Scientist: The target is 30S ribosomal protein S24e from a Candidatus Woesearchaeota archaeon: MQLNVTSKKEEPLLSRTMVKATLDFEKATPSYNEVTSLLATQLKTDEKLIAIRHVYNSFGARKADVTAYIYNDEAKKQLIEPNLKEKKDKKAKAAKKE

The starting design is a 79-residue minibinder: SEEEARILERIFLKLKRKVIRAFRRYDKEVADIIRNAGGMSEAVMRRVHSAEQEAEAEVMMLIAEAERNYEAELAAANQ

Predicted starting complex, target first:
Amino acid sequence: MQLNVTSKKEEPLLSRTMVKATLDFEKATPSYNEVTSLLATQLKTDEKLIAIRHVYNSFGARKADVTAYIYNDEAKKQLIEPNLKEKKDKKAKAAKKE
Amino acid sequence: SEEEARILERIFLKLKRKVIRAFRRYDKEVADIIRNAGGMSEAVMRRVHSAEQEAEAEVMMLIAEAERNYEAELAAANQ
Repeated sequence: MQLNVTSKKEEPLLSRTMVKATLDFEKATPSYNEVTSLLATQLKTDEKLIAIRHVYNSFGARKADVTAYIYNDEAKKQLIEPNLKEKKDKKAKAAKKE
Repeated sequence: SEEEARILERIFLKLKRKVIRAFRRYDKEVADIIRNAGGMSEAVMRRVHSAEQEAEAEVMMLIAEAERNYEAELAAANQ
């Protein structure tokens, strides 16, 4: 499975870099987690700073187009990207403790 | 400087709100496309991809506008 970065565009006001890449794969479309790991390795950054915007398959070519954002810090990522459940976990923590 | 940080924060918050609104609007559009078609098909996926490309273009325009506004406000503050 091979990832080829095709462009990078810095977006300083959002503290991130937009990365476009192509992904060649053998079988089924890779998961977002697999793409995130490949990007982190290739761009030498932390997986937690990466947000995948989309992965679009190309029929008949076993290729996908990837758009992702690499944030400068996790705080900015959480302000901009839809975040999963971290705030709900803090409410559950409060219920666990007195 | 502190003034530069205040300008940047105001520009960021305004840009963030617009970007979130743009994606929310296009998320709704995608949901409507799928619902009106009664499910997914290759034709529906092409329409979904088109709508998302339009959202990306809009966000890039919003970022460019915010960059121009930031530079203008910074230049005015440095007079």

Where do they meet?

Colleague: The binder's first helix lays Ile11, Phe12, Leu15 and Lys16 against a largely hydrophobic patch formed by target Leu13, Leu14, Lys76 and Leu79, while binder Phe23 meets target Arg53. The second helix crosses a more polar strand surface bearing target Lys20, His54 and Tyr56. These structures and every binding effect are computed predictions, not measurements.

Scientist: In the first helix, binder Ile20 only grazes target Leu79 and Ile80. How does the I20S mutant compare with the starting design?

Colleague: Its predicted affinity falls far short, and no reliable bound pose emerges. Losing hydrophobic bulk may matter, but such light contacts hardly explain so large a drop.

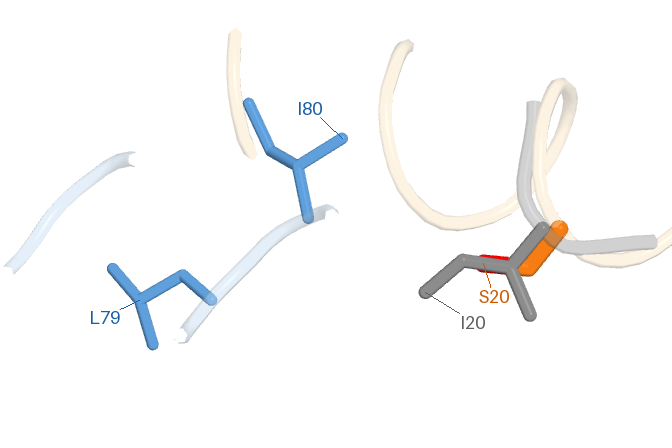
I20S is overlaid on the earlier pose near target Leu79 and Ile80, with the old side chain gray, the new one orange and target residues blue. Each close-up shows one of several predicted models, with close polar atoms joined by dashes; only those that persist from model to model count as bonds in the text.

Scientist: Binder Leu15 rests against target Leu13 and Leu14. Is L15V enhancing, neutral or detrimental?

Colleague: Strongly detrimental in the prediction, with the binder's placement uncertain. Valine is shorter and less suited to a helix, so it probably fits those leucines poorly.

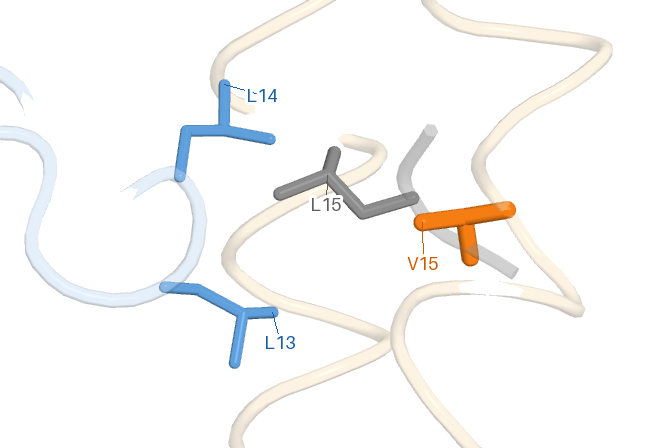
L15V is shown with target Leu13 and Leu14.

Scientist: Binder Ser50, in the second helix, has no consistent target contact. Is S50E likely to harm binding?

Colleague: No, it is predicted to be neutral. The glutamate finds no partner either, though binder Glu52 now leans on target His54. The starting design stays.

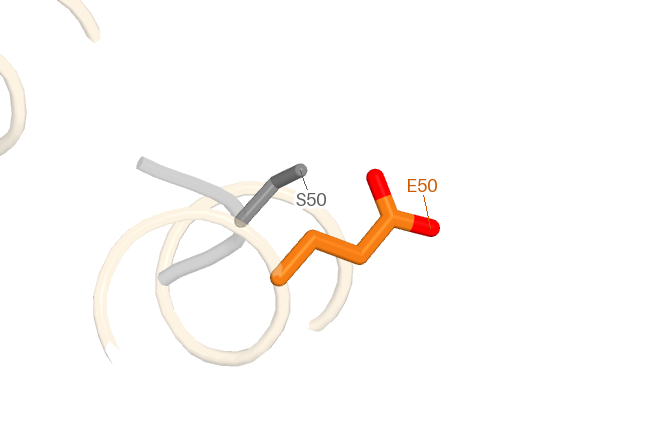
S50E is shown with no target residue close enough to draw.

Scientist: Binder Glu56 forms a salt bridge with target Lys20 and a hydrogen bond to His54, while binder Ile63 sits against target Glu11 and Leu14. Is E56K with I63R worth pursuing?

Colleague: No, it is predicted to bind far worse, without a dependable pose. Lysine could repel target Lys20, and arginine could spoil hydrophobic packing, but their effects can't be separated.

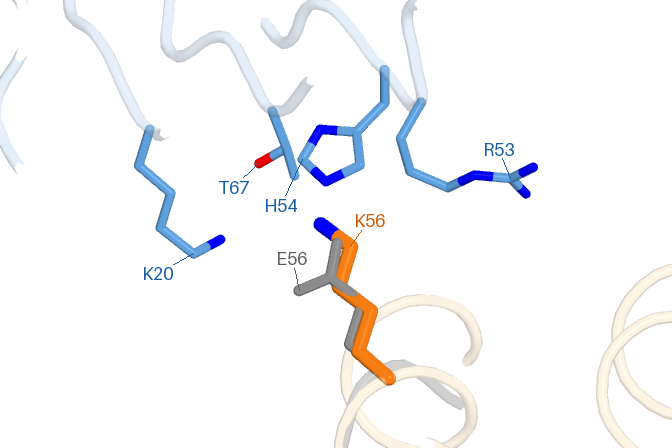
E56K is overlaid on the earlier pose near target Lys20, Arg53, His54 and Thr67.

Scientist: Binder His49 lies against target Tyr56. Quick check on H49N: gain, loss or wash?

Colleague: A predicted loss, and the bound arrangement is uncertain. Asparagine may offer the tyrosine less packing surface than a histidine ring does.

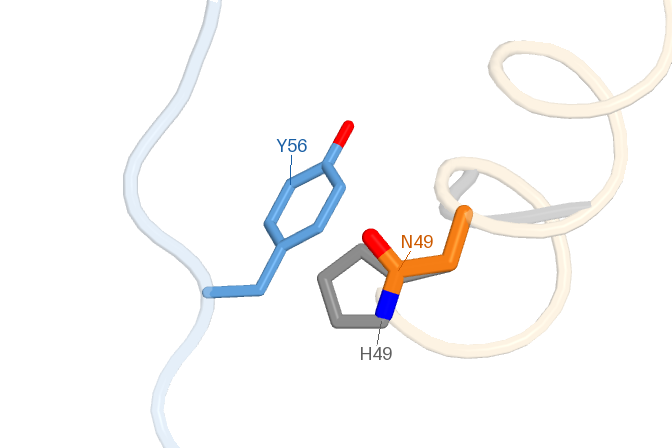
H49N is overlaid on the earlier pose beside target Tyr56.

Scientist: Neither Arg24 nor Ala77 of the binder steadily touches the target. How does R24K with A77L compare with the starting design?

Colleague: It matches closely in predicted affinity. Neither replacement engages the target, which probably explains the indifference.

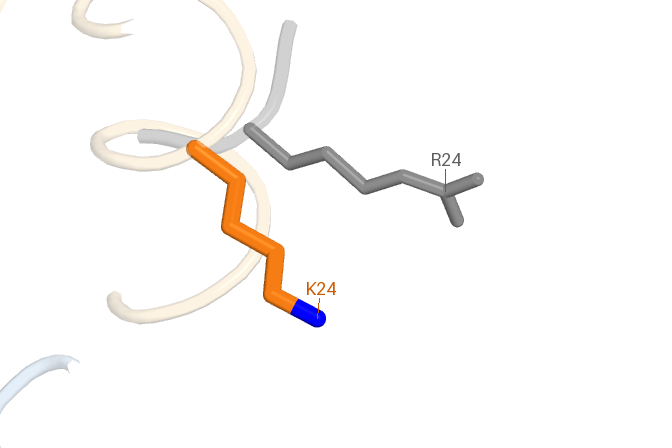
R24K is shown with no target residue within drawing range.

Scientist: Binder Phe23 contacts target Arg53, and binder Glu67 contacts target Leu13. How would you classify F23V with E67H?

Colleague: Strongly detrimental to predicted binding, leaving no trustworthy pose. Valine lacks the broad face a ring presents to arginine, though the histidine could also be responsible.

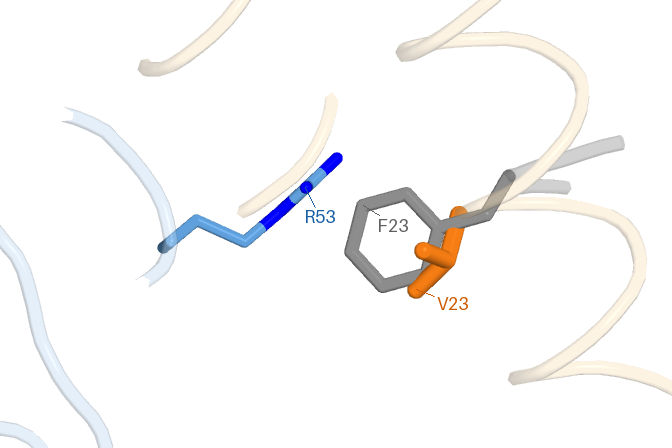
F23V is shown beside target Arg53.

Scientist: Binder Ala55, in the second helix, makes no lasting target contact. Is A55E likely to be harmful?

Colleague: No, it is predicted to help greatly, and this becomes the best design so far. Glu55 forms a salt bridge with target Arg53 and a hydrogen bond to His54. Binder Glu52 and Glu56 also gain packing against that histidine, and Glu56 against target Thr67. A longer polar side chain apparently reaches partners that alanine cannot.

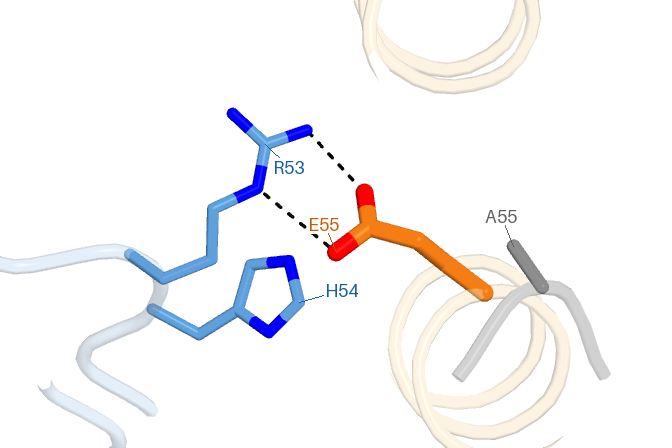
A55E is shown with target Arg53 and His54.

Scientist: With A55E in place, binder Arg24 brushes target Pro82, and binder Ala66 brushes target Leu13. Is R24E with A66R worth pursuing?

Colleague: No, its modelled binding is worse. Glu24 has no steady contact, and Arg66 still only skims the leucine. The altered charges may matter, but these small contact changes don't explain the decline.

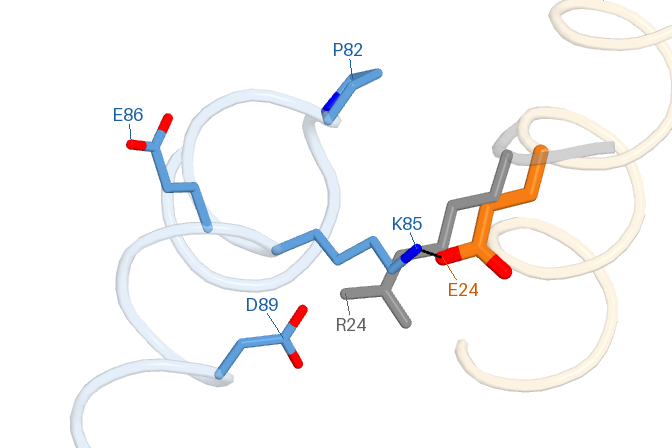
R24E is shown with target Pro82, Lys85, Glu86 and Asp89.

Scientist: Binder Glu55 pairs with target Arg53 and His54. Is E55H a gain, a loss or a wash?

Colleague: A predicted wash, so Glu55 stays. His55 only grazes target Arg53, and binder Phe12 and Ile20 lose some packing. Meanwhile, binder Met45 and Val48 reach target Tyr56, and binder Glu52 forms a salt bridge with target Lys20. These gains may compensate, so the salt bridge from position 55 seems dispensable.

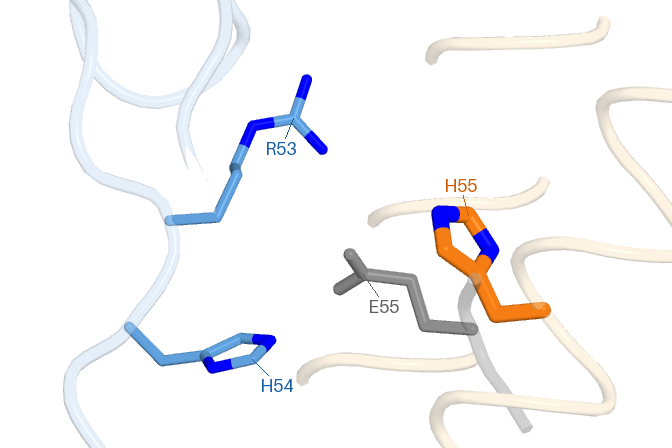
E55H is shown with target Arg53 and His54.

Scientist: Binder Glu52 leans on target His54. How does E52H compare with the best design so far?

Colleague: Its predicted affinity is about level, and it isn't kept. His52 retains the packing and adds a hydrogen bond to target His54. Binder Glu56 gains target Met18 but loses its contacts with His54 and a hydrogen bond to Thr67, which suggests an even trade.

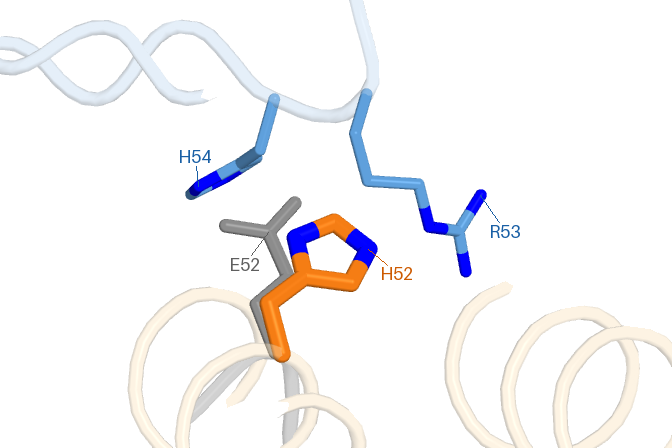
E52H is shown with target Arg53 and His54.

Scientist: Binder His49 touches target Tyr56, and binder Glu52 touches target His54. Is H49V with E52Y enhancing, neutral or detrimental?

Colleague: Detrimental, by prediction. Both replacements keep those partners, but binder Glu56 loses its hold on target His54 and its hydrogen bond to Thr67. Perhaps nothing offsets that here, although neither mutation can be blamed alone.

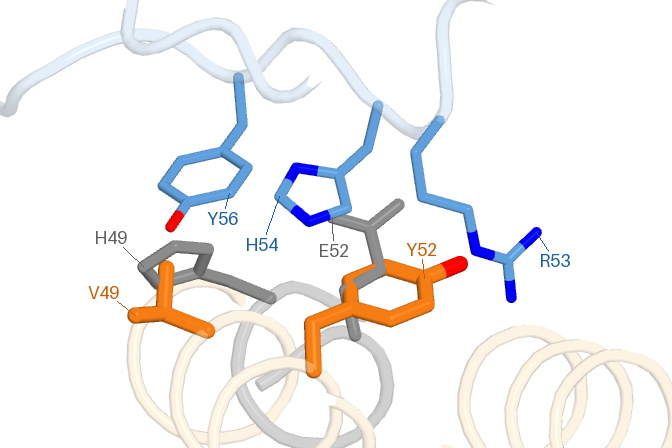
E52Y and H49V are shown with target Arg53, His54 and Tyr56.

Scientist: Binder Lys16 rests on target Leu79, and binder Glu52 still meets target His54. Is K16A with E52W likely to hurt?

Colleague: No, predicted binding improves, and both join A55E in the best design so far. Trp52 hydrogen-bonds to target His54 and spreads across His54, Val55 and Tyr56, while Ala16 lightly touches target Leu14 and Ile80. Binder Val19 gains target Leu14 and binder Met45 gains target Tyr56, though Glu56 suffers the same losses again. The large ring may cover the strand better, or alanine may let the first helix settle; either could contribute.

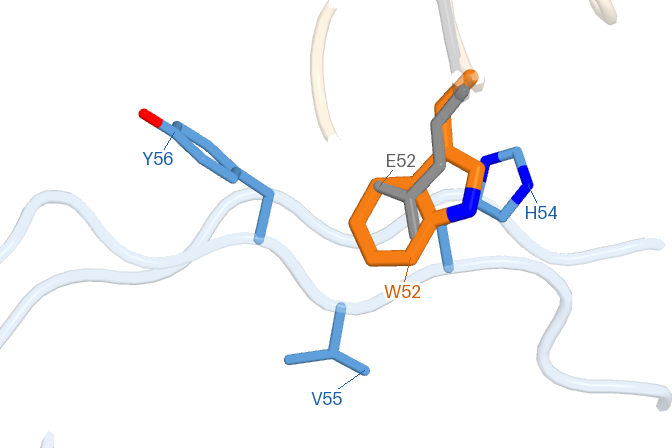
E52W is shown with target His54, Val55 and Tyr56.

Scientist: Binder Phe12 nestles among target Leu14, Lys76, Leu79 and Ile80, and binder Arg46 skims target Tyr56. F12H with R46K: gain, loss or wash?

Colleague: A computed wash, so neither is kept. His12 packs against target Leu14 and Lys76, and hydrogen-bonds to Lys76 and the Leu13 backbone, possibly making up for reduced hydrophobic contact. Binder Lys46 remains peripheral.

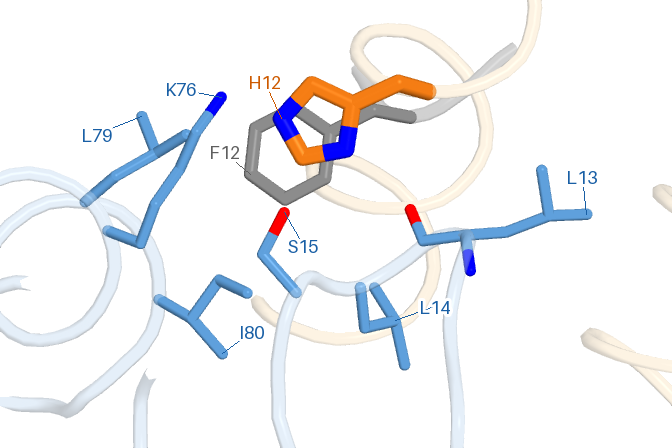
F12H is shown with target Leu13, Leu14, Ser15, Lys76, Leu79 and Ile80.

Scientist: Binder Ile20 now sits against target Ile80. How does I20S on this background compare with the best design so far?

Colleague: It comes out ahead in predicted affinity and is carried forward. Ser20 keeps the packing and hydrogen-bonds to the backbone of target Ile80, while binder Arg24 settles against target Pro82. The same mutation fares far worse in the starting design, so the three intervening changes may position the helix where a small hydroxyl-bearing side chain can reach that backbone.

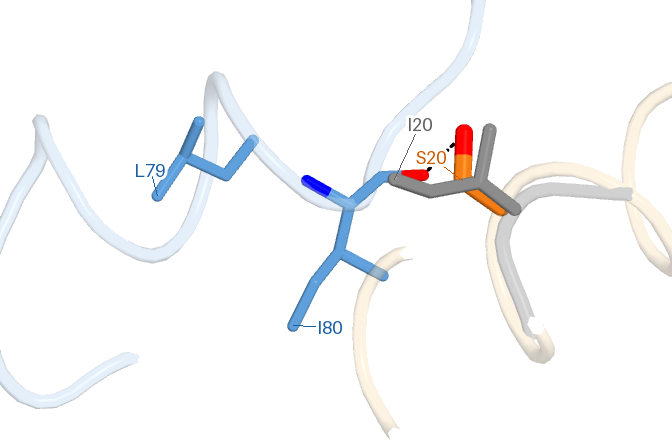
I20S is shown with target Leu79 and Ile80.

Scientist: Binder Arg46 makes only glancing contact with target Tyr56. How would you classify R46Y?

Colleague: Neutral in the prediction, and not adopted. The new ring scarcely reaches the target's tyrosine, so it probably has little chance to stack.

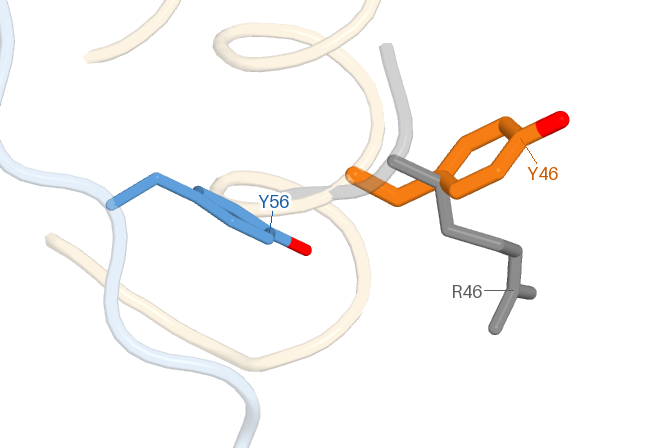
R46Y is shown beside target Tyr56.

Scientist: Binder Trp52 covers target His54, Val55 and Tyr56. Is W52R likely to be harmful?

Colleague: No, it is expected to be neutral, and Trp52 stays. Arg52 retains packing on target His54 but sits near the like-charged Arg53. Binder Phe23 and Glu55 lose hydrogen bonds, and Met45 leaves target Tyr56. In possible compensation, binder His49 hydrogen-bonds to target His54 and binder Glu56 reaches target Met18.

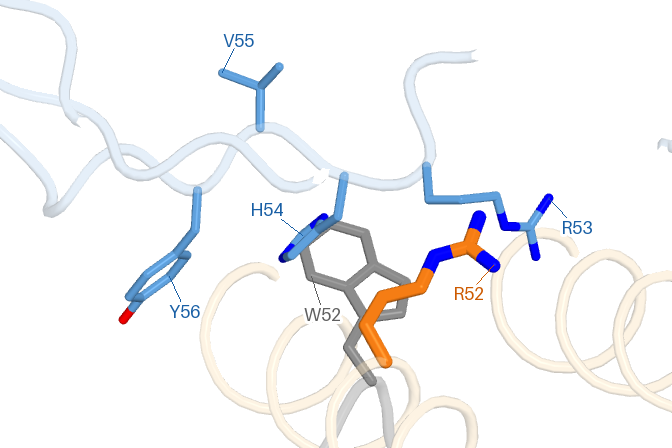
W52R is shown with target Arg53, His54, Val55 and Tyr56.

Scientist: Binder Ala43 has no regular partner on the target. Is A43E worth pursuing?

Colleague: Not for binding, which is predicted to be about the same. Glu43 also stays clear of the target, presumably facing solvent.

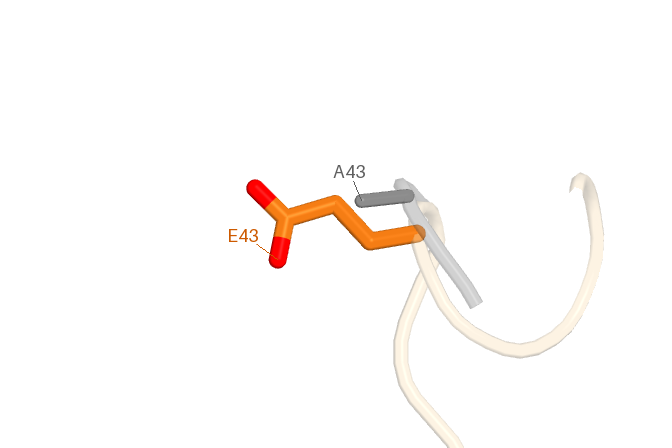
A43E is shown with no target residue near enough to draw.

Scientist: Binder Phe23 has a backbone hydrogen bond with target Arg53 and packs among Arg53, Tyr69, Ile80, Glu81 and Pro82. Binder Trp52 spans target His54 to Tyr56. F23Y with W52E: gain, loss or wash?

Colleague: A predicted wash, so neither is retained. Tyr23 hydrogen-bonds to target Arg16 and keeps the packing except with Tyr69. Glu52 touches only target His54, but binder Glu56 regains its hold on that histidine, and binder Met45 moves from target Tyr56 to Asn57. The exchanges seem to balance.

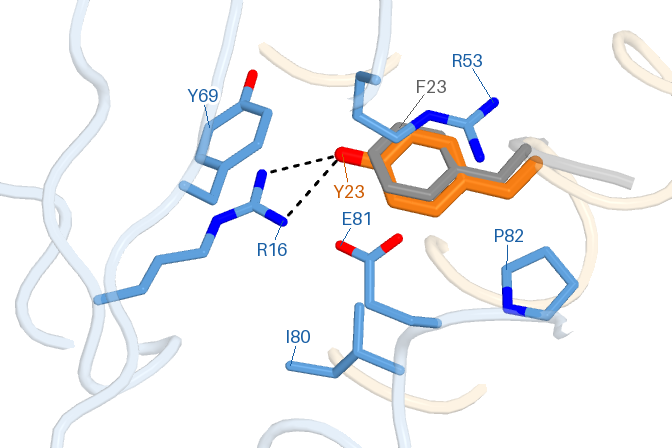
F23Y is shown with target Arg16, Arg53, Tyr69, Ile80, Glu81 and Pro82.

Scientist: Which design is best overall?

Colleague: The one carrying K16A, I20S, E52W and A55E, with a confidently modelled interface and far better predicted binding than the start. Its sequence is: SEEEARILERIFLKLARKVSRAFRRYDKEVADIIRNAGGMSEAVMRRVHSAWQEEEAEVMMLIAEAERNYEAELAAANQ

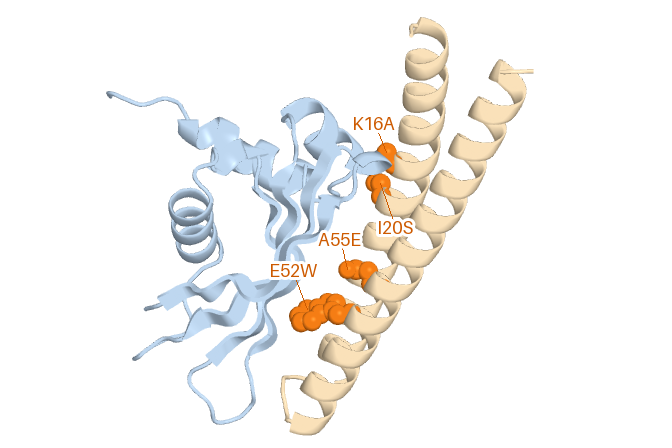
The whole final complex shows the target in pale blue and the binder in pale orange, with side chains that differ from the start as orange spheres.

Scientist: What does this target want from a binder?

Colleague: The predictions favor hydrophobic cover for target Leu13 and Leu14, supplied by binder Ile11, Phe12, Leu15, Val19 and Ile63. They also favor an aromatic ring at binder position 23, beside target Arg53, though that evidence comes from paired mutations. Small residues at binder positions 16 and 20 suit the surface around target Ile80, but serine at 20 helps only in the background with the other retained mutations.

Along the strands, they favor a polar side chain longer than alanine at binder position 55, with glutamate and histidine serving about equally. Binder Glu56 complements target Lys20, and binder His49 offers a ring to target Tyr56. Binder position 52 is more permissive: tryptophan gives broad contact, yet arginine does about as well.

The predictions argue against shortening binder Leu15 to valine or replacing His49 with asparagine. Less certainly, they discourage positive charges at binder positions 56 and 63, shrinking Phe23, and the pairs R24E with A66R and H49V with E52Y. Changes at binder positions 43, 46 and 50, which hardly reach the target, bring no predicted benefit.